# Mutating a nanobody against a Rieske protein

Target, the Rieske (2Fe-2S) protein from Omnitrophica bacterium: MPEYIPVFDVQDLPEEGLKALEVNGRAILIGRVNHQLVAFLDRCPHAAKPLKIGKLRGTELKCAWHGWTFDVLTGKSVPDHPAFRLTQYPVKIEGSKVLIIPPEPPQTSSL

Starting binder, a 126-residue nanobody (VHH): QVQLVESGGGLVQAGGSLRLSCAVSGRISSADVIGWFRQAPGKEREFVATIDWGDGDTLYADSVKGRFTISRDTAKNMVFLQMNSLKIEDTALYYCAVQQFISVNVDSLADQFDYWGQGTQVTVSS

The two are predicted to dock like this:
């Protein structure tokens, strides 16, 4: 069973917004948007570019590269295209800690 | 918590080249983005280029694409901006900056960056 790991203190969690951090060699965005906890891979599913330099308006994050927009609460593109969704991670608060089920480490690929 | 010091600015003729350096100190991680911005007198701060500290992915403003190259040296904690084919319109104070957070409902890319250097002047003459 995948296990939750602590990643930072609740007091360091943004009121509204995202914090970038590295977990298991992967860049992850974690925070609160519209008062809901979210955690997702910092990688646009369209072109594999970082999402952190995009614009976050309301719950919608617009990728800086080709303008694809994603709802960070649901992971869906806007308009929804099932092949292009955010890679989300379970996230919760337990005691004074923010916890996630972390991404798998990147695999070494011959390609 | 992050400090940035730009260098390498100066006076250069149109069509010439110049290389800017940014020394980065403090807490920086593979999740962070470093960027170059510029501000001409009477104008707002303008995005130039960014580089992802971890994987090296880059983004360029359309006005500099093909002429400027951002790069990094993670061993030396340095970021560089190679500026070729300089135009008079490139004259500005150039800033290095770091982004560690994404804020909701922010109007410009510059407003997403958390730490800023003091800038280095680039002046392009005809």
């Amino acid at each position: 069973m995948p296990e939750y790991i602590p990643v930072f203190d609740v007091q360091d969690l943004p009121e509204e917004g995202l914090k970038a951090l590295e977990v298991n060699g992967r860049a992850i965005l974690i925070g609160r948007v519209n008062h809901q906890l979210v955690a997702f891979l910092d990688r646009c599913p369209h072109a594999a570019k970082p999402l952190k330099i995009g614009k976050l308006r309301g719950t919608e994050l617009k990728c800086a590269w080709h303008g694809w927009t994603f709802d960070v609460l649901t992971g869906k593109s806007v308009p929804d295209h099932p092949a292009f969704r955010l890679t989300q991670y379970p996230v919760k608060i337990e005691g004074s800690k923010v916890l996630i089920i972390p991404p798998e480490p990147p695999q070494t690929s011959s390609l | 918590q992050v400090q940035l010091v730009e260098s390498g600015g100066g006076l250069v003729q149109a069509g010439g080249s110049l290389r800017l350096s940014c020394a980065v100190s403090g807490r920086i991680s593979s999740a962070d983005v470093i960027g170059w911005f510029r501000q001409a007198p009477g104008k707002e701060r303008e995005f130039v280029a960014t580089i992802d500290w971890g994987d090296g992915d880059t983004l360029y403003a359309d006005s500099v694409k093909g002429r400027f190259t951002i790069s990094r040296d993670t061993a030396k904690n340095m970021v560089f901006l190679q500026m070729n084919s300089l135009k008079i319109e490139d004259t500005a104070l150039y800033y290095c900056a770091v982004q560690q957070f994404i804020s909701v409902n922010v109007d410009s890319l510059a407003d997403q960056f958390d730490y800023w250097g003091q800038g280095t002047q680039v002046t392009v003459s005809s």

The site comprised the target's Gly17–Glu22 strand, the Ala48–Gly54 loop, the Lys55–Gly58 stretch that follows it, and nearby Trp65. All three of the binder's CDR loops touched it, with CDR3 hydrogen-bonding to the target backbone at Leu18, Ala20 and Leu56. Numbering runs sequentially along each chain and follows no antibody scheme.

Every structure and binding outcome here came from computation, and none from experiment. Each variant was built on and compared with the working design, the best one up to that point.

## 1. Thr50Gly + Val106Pro

Thr50Gly + Val106Pro was predicted to be strongly deleterious, and no reliable complex emerged. Thr50 in CDR2 had only grazed target Ile53, and Val106 in CDR3 target Leu56. Glycine loosens a backbone and proline restricts it, so either could have disturbed the binder's shape. The starting sequence was kept.

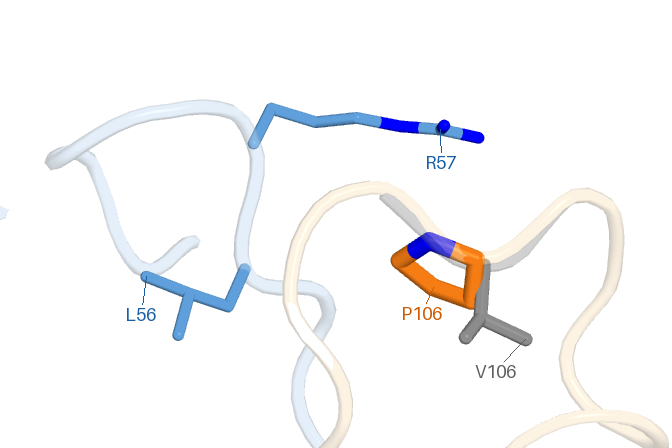
Val106Pro near target Leu56 and Arg57, with the old side chain gray, the new one orange and target residues blue. Only one of the repeated predictions is pictured each time, with dashes for its possible hydrogen bonds; some don't hold up in repeat predictions, and the text doesn't count them.

## 2. Ala31Ile

Ala31Ile was far inferior by the score and was discarded. In CDR1, Ala31 had rested against target Ala20 and Leu21 while its backbone hydrogen-bonded to target Lys52. Isoleucine left the binding mode uncertain, suggesting too little room for a branched side chain.

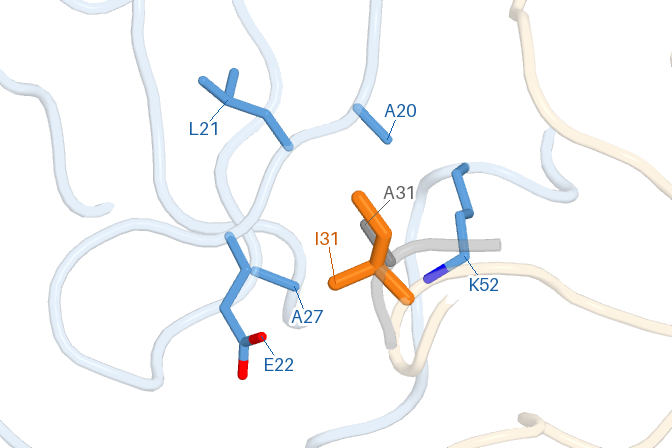
Ala31Ile with target Ala20, Leu21, Glu22, Ala27 and Lys52.

## 3. Val104Ile

Val104Ile was predicted to stabilize the complex and became the working design. The CDR3 valine had contacted target Glu16, Leu56 and Gly58. Isoleucine kept these and also reached target Gly17 and Val33, so its extra carbon plausibly filled some spare room.

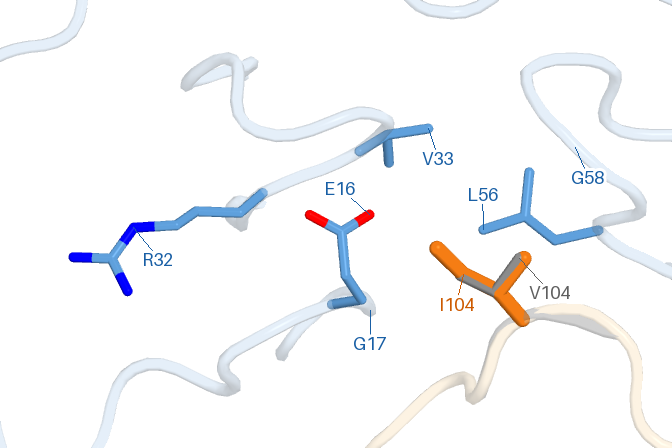
Val104Ile among target Glu16, Gly17, Arg32, Val33, Leu56 and Gly58.

## 4. Val33Trp

Val33Trp was predicted to destabilize the complex severely and was dropped. The binder's Val33, in CDR1, had lain against target Lys52 and Ile53. With tryptophan the binder could not be placed reliably, probably because the indole was too bulky for that gap.

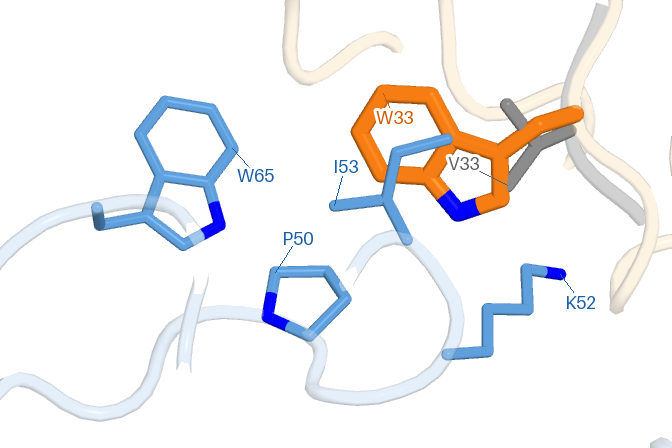
Val33Trp with target Pro50, Lys52, Ile53 and Trp65.

## 5. Gln99Asp + Ile104Thr

The CDR3 pair Gln99Asp + Ile104Thr scored far below the working design and yielded no dependable structure. Gln99 had hydrogen-bonded to the backbone of target Lys52, which the shorter aspartate might not reach. Threonine put a hydroxyl where Ile104 had met target Val33 and Leu56. Neither mutation could be blamed individually, and neither was kept.

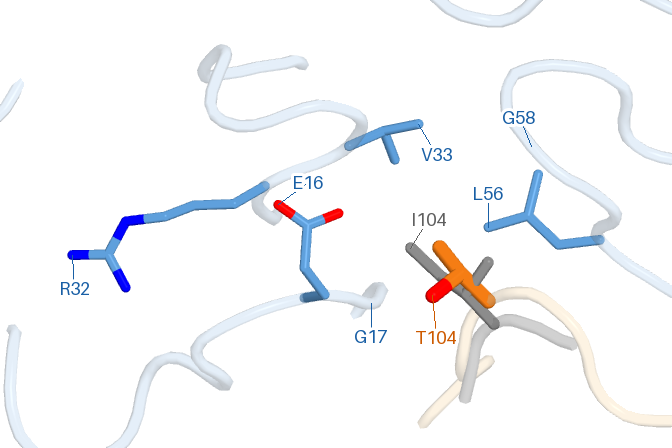
Ile104Thr among target Glu16, Gly17, Arg32, Val33, Leu56 and Gly58.

## 6. Val33Ala

Val33Ala was predicted to be highly beneficial and joined Ile104 in the working design. Alanine stayed against target Lys52 but gave up valine's contact with Ile53. Together with the tryptophan result, this suggested a cramped position where even valine kept the binder from settling.

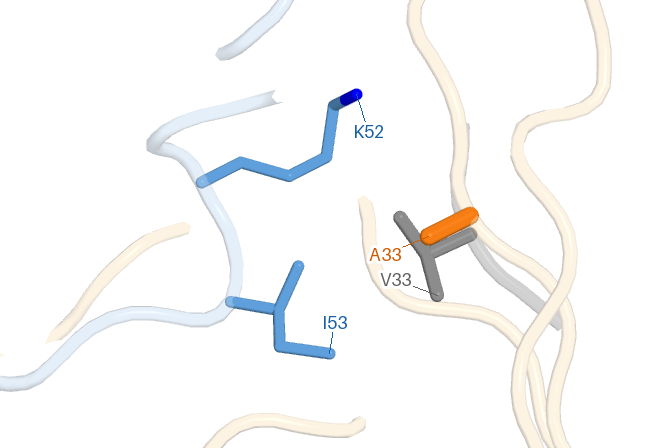
Val33Ala beside target Lys52 and Ile53.

## 7. Asn105Glu

For Asn105Glu, the prediction was a large destabilization, so asparagine stayed. Both CDR3 residues hydrogen-bonded to the backbones of target Leu56 and Gly58. Glutamate lost a backbone hydrogen bond to target Arg57 but gained packing and a salt bridge there. The contacts did not readily explain so large a drop, though the longer side chain may have strained the fit.

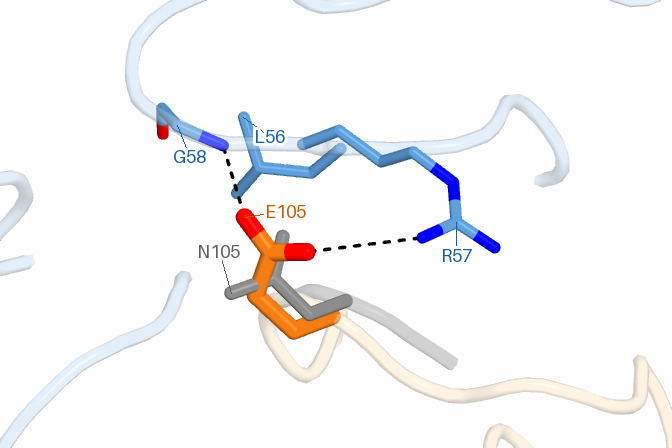
Asn105Glu with target Leu56, Arg57 and Gly58.

## 8. Asp107Gly

Asp107Gly proved markedly inferior by the score and was rejected. Asp107 in CDR3 had formed a salt bridge with target Arg57 and a backbone hydrogen bond to target Lys55. Glycine lost both and may also have made the loop more flexible. A new hydrogen bond from binder Gln112 to the backbone of target Gly54 evidently did not compensate.

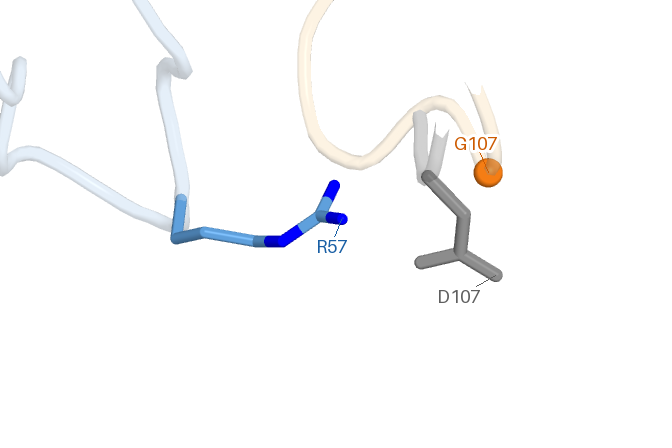
Asp107Gly beside target Arg57.

## 9. Ala31Ile + Asp55Glu

Ala31Ile + Asp55Glu was predicted to be very deleterious, gave no trustworthy complex and was set aside. Ala31 by now nestled against target Ala27 as well as Ala20 and Leu21, while Asp55 in CDR2 paired with target Arg43. Ala31Ile had already been damaging alone, so it may have sufficed here, leaving the effect of Asp55Glu unknown.

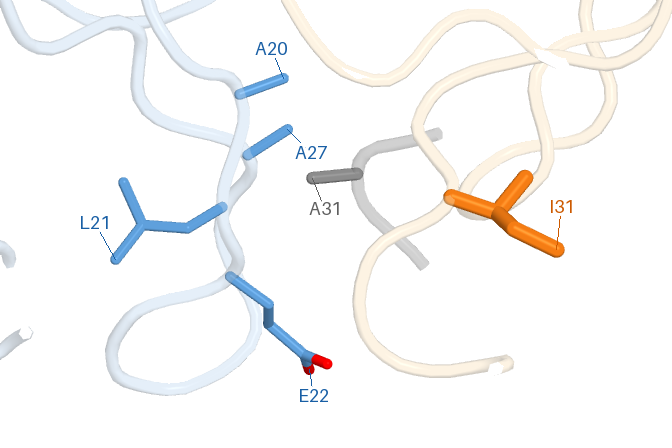
Ala31Ile, laid onto the earlier design's pose, with target Ala20, Leu21, Glu22 and Ala27.

## 10. Leu109Val

Leu109Val was predicted to destabilize the complex considerably, and leucine was retained. Leu109 in CDR3 had leaned on target Ile53, whereas the shorter valine made no lasting contact with the target. Lost hydrophobic packing was one possible cause, and a change in loop shape from valine's β-branching was another.

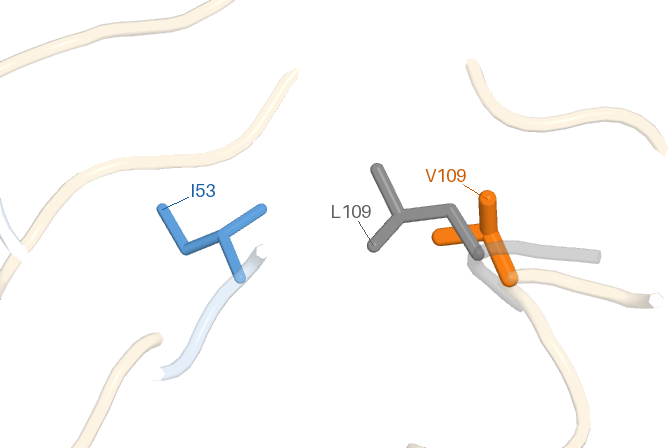
Leu109Val near target Ile53.

## 11. Asp57Phe

Asp57Phe was predicted to be neutral and was not adopted. The CDR2 aspartate had touched target Pro50 and formed a salt bridge with Lys49. Phenylalanine lay against both and against target Trp65, apparently trading the charge pair for nonpolar contact of similar value.

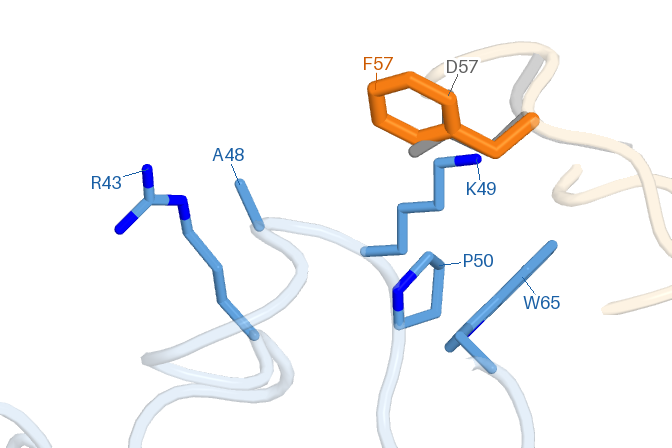
Asp57Phe with target Arg43, Ala48, Lys49, Pro50 and Trp65.

## 12. Asp32Asn + Ser103Gly

Asp32Asn + Ser103Gly was superior by the score, and both entered the working design. Before and after, binder position 32 in CDR1 only brushed target Ala20 and Lys52, and position 103 in CDR3 only brushed Leu56. The contacts did not explain the gain, and neither mutation was tested alone. Binder Leu109 even lost its packing against target Ile53, so that contact seemed dispensable here.

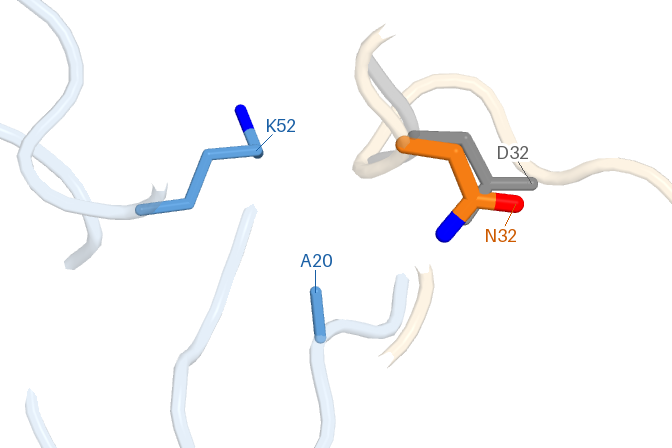
Asp32Asn near target Ala20 and Lys52.

## 13. Asn105Asp

Asn105Asp left the score essentially unchanged and was not carried forward. Aspartate preserved the hydrogen bonds to the backbones of target Leu56 and Gly58, and binder Leu109 regained target Ile53. Since aspartate matches asparagine in size, glutamate's penalty more likely reflected length than charge.

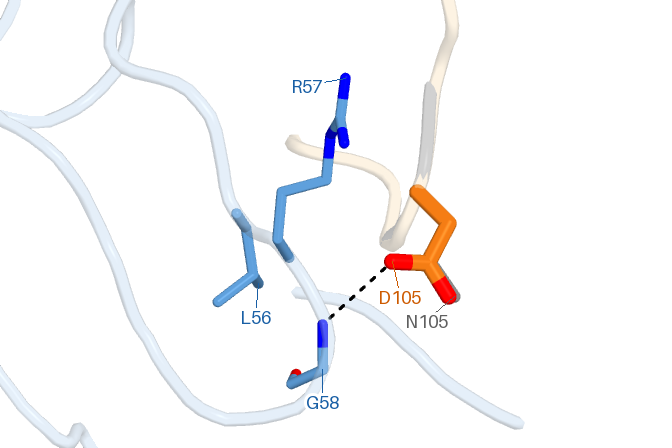
Asn105Asp with target Leu56, Arg57 and Gly58.

## 14. Phe101Tyr

The predicted effect of Phe101Tyr was neutral, so phenylalanine remained. Both rings at this CDR3 position lay against target Pro14 and Lys19. Tyrosine added hydrogen bonds to Lys19 and the backbone of target Asp12, which perhaps only replaced bonds to water.

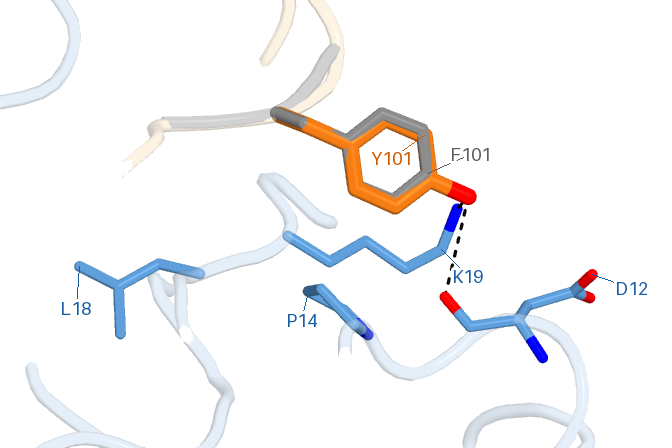
Phe101Tyr with target Asp12, Pro14, Leu18 and Lys19.

## 15. Phe101Trp

Phe101Trp was predicted to be deleterious and was discarded. Tryptophan lost the close fit against target Pro14 and Lys19, merely skimming Leu18, Lys19 and Ala20. The surface seemed to accommodate a six-membered ring better than the larger indole.

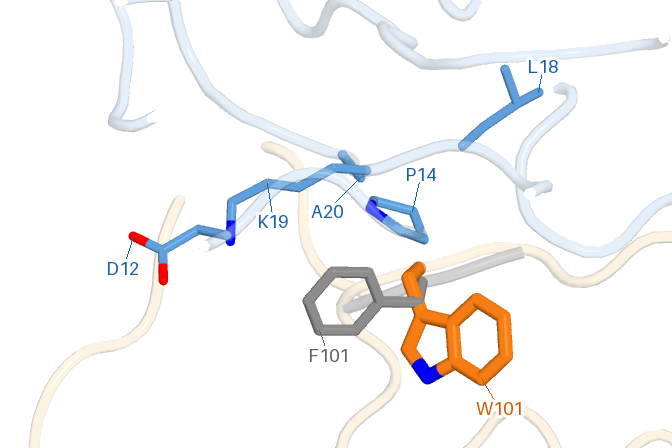
Phe101Trp with target Asp12, Pro14, Leu18, Lys19 and Ala20.

## 16. Phe101Leu + Asn105Phe

By the score, Phe101Leu + Asn105Phe was much inferior, and it was rejected. Leu101 reached target Lys19 but not Pro14. Phe105 kept the backbone pairing with target Leu56 but replaced the hydrogen bond to Gly58 with packing, and binder Ile104 lost contact with Gly58. Binder Leu109 and Gln112 gained contacts with target Ile53 and Gly54, respectively. The penalty could not be divided between the mutations.

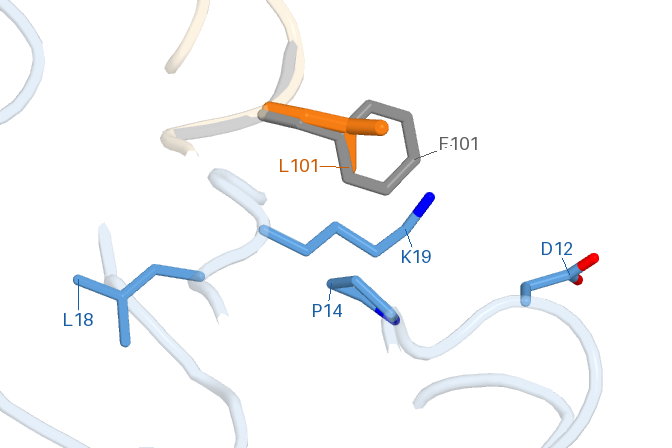
Phe101Leu with target Asp12, Pro14, Leu18 and Lys19.

## 17. Asn105Ser

Asn105Ser was predicted to destabilize the complex sharply and was not kept. The backbone pairing with target Leu56 survived, but the hydrogen bond to Gly58 disappeared, as did binder Ile104's contact with Gly58. Serine was probably too short and glutamate too long, leaving asparagine and aspartate with the suitable reach.

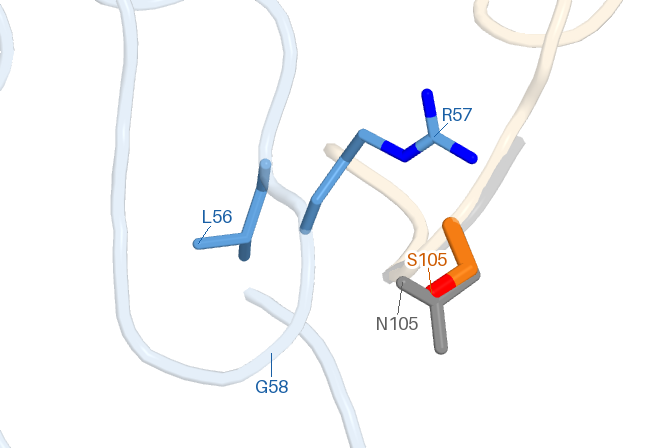
Asn105Ser with target Leu56, Arg57 and Gly58.

## 18. Ile104Val

The reversion Ile104Val was predicted to be neutral, and isoleucine stayed. Valine gave up target Gly17 and Val33 while keeping Glu16, Leu56 and Gly58, and binder Leu109 again met target Ile53. Isoleucine's earlier advantage thus appeared to depend on the rest of the binder.

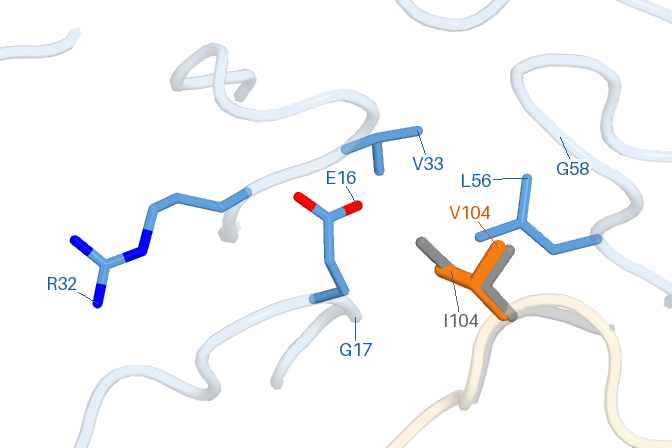
Ile104Val among target Glu16, Gly17, Arg32, Val33, Leu56 and Gly58.

## The final design

The best design was variant 12, carrying Asp32Asn + Val33Ala + Ser103Gly + Val104Ile. It was far superior to the start by the score, and its interface was modelled with confidence.

Final binder: QVQLVESGGGLVQAGGSLRLSCAVSGRISSANAIGWFRQAPGKEREFVATIDWGDGDTLYADSVKGRFTISRDTAKNMVFLQMNSLKIEDTALYYCAVQQFIGINVDSLADQFDYWGQGTQVTVSS

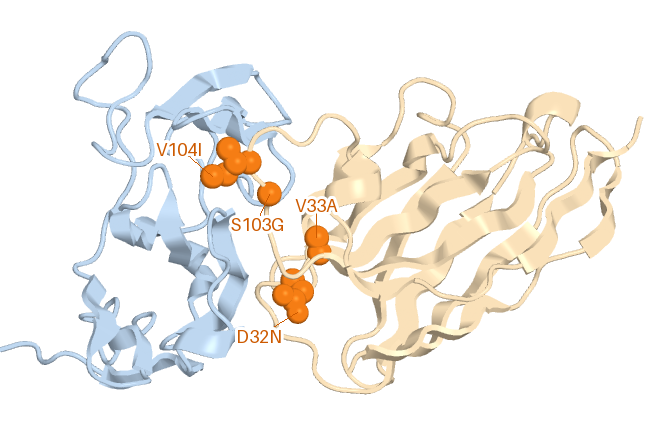
The whole final complex, with the target pale blue, the binder pale orange and side chains that differ from the start as orange spheres.

## What the predictions favored

The modelled interface rested on backbone pairing of binder Gln100, Ile102 and Asn105 with target Ala20, Leu18 and Leu56, respectively. Along this CDR3 stretch, the predictions favored phenylalanine or tyrosine at 101 against target Pro14 and Lys19, and isoleucine or valine at 104 near target Leu56. They also favored asparagine or aspartate at 105 for target Gly58, and aspartate at 107 opposite target Arg57. Leucine was preferred to valine at 109, although its contact came and went.

In CDR1, the predictions favored alanine at both 31 and 33, close to target Ala20 and Lys52. Asn32 and Gly103 were supported only as a pair, and CDR2 position 57 accepted either an acid or an aromatic ring. Binder Ser30, Asp52, Leu59 and Ile102 also contacted the target but were never varied.

The predictions argued against bulk at binder positions 31 and 33, tryptophan at 101, a longer or shorter side chain at 105, and glycine at 107. Added hydrogen bonds or salt bridges were not enough in themselves, and the largest predicted gain came from making a side chain smaller.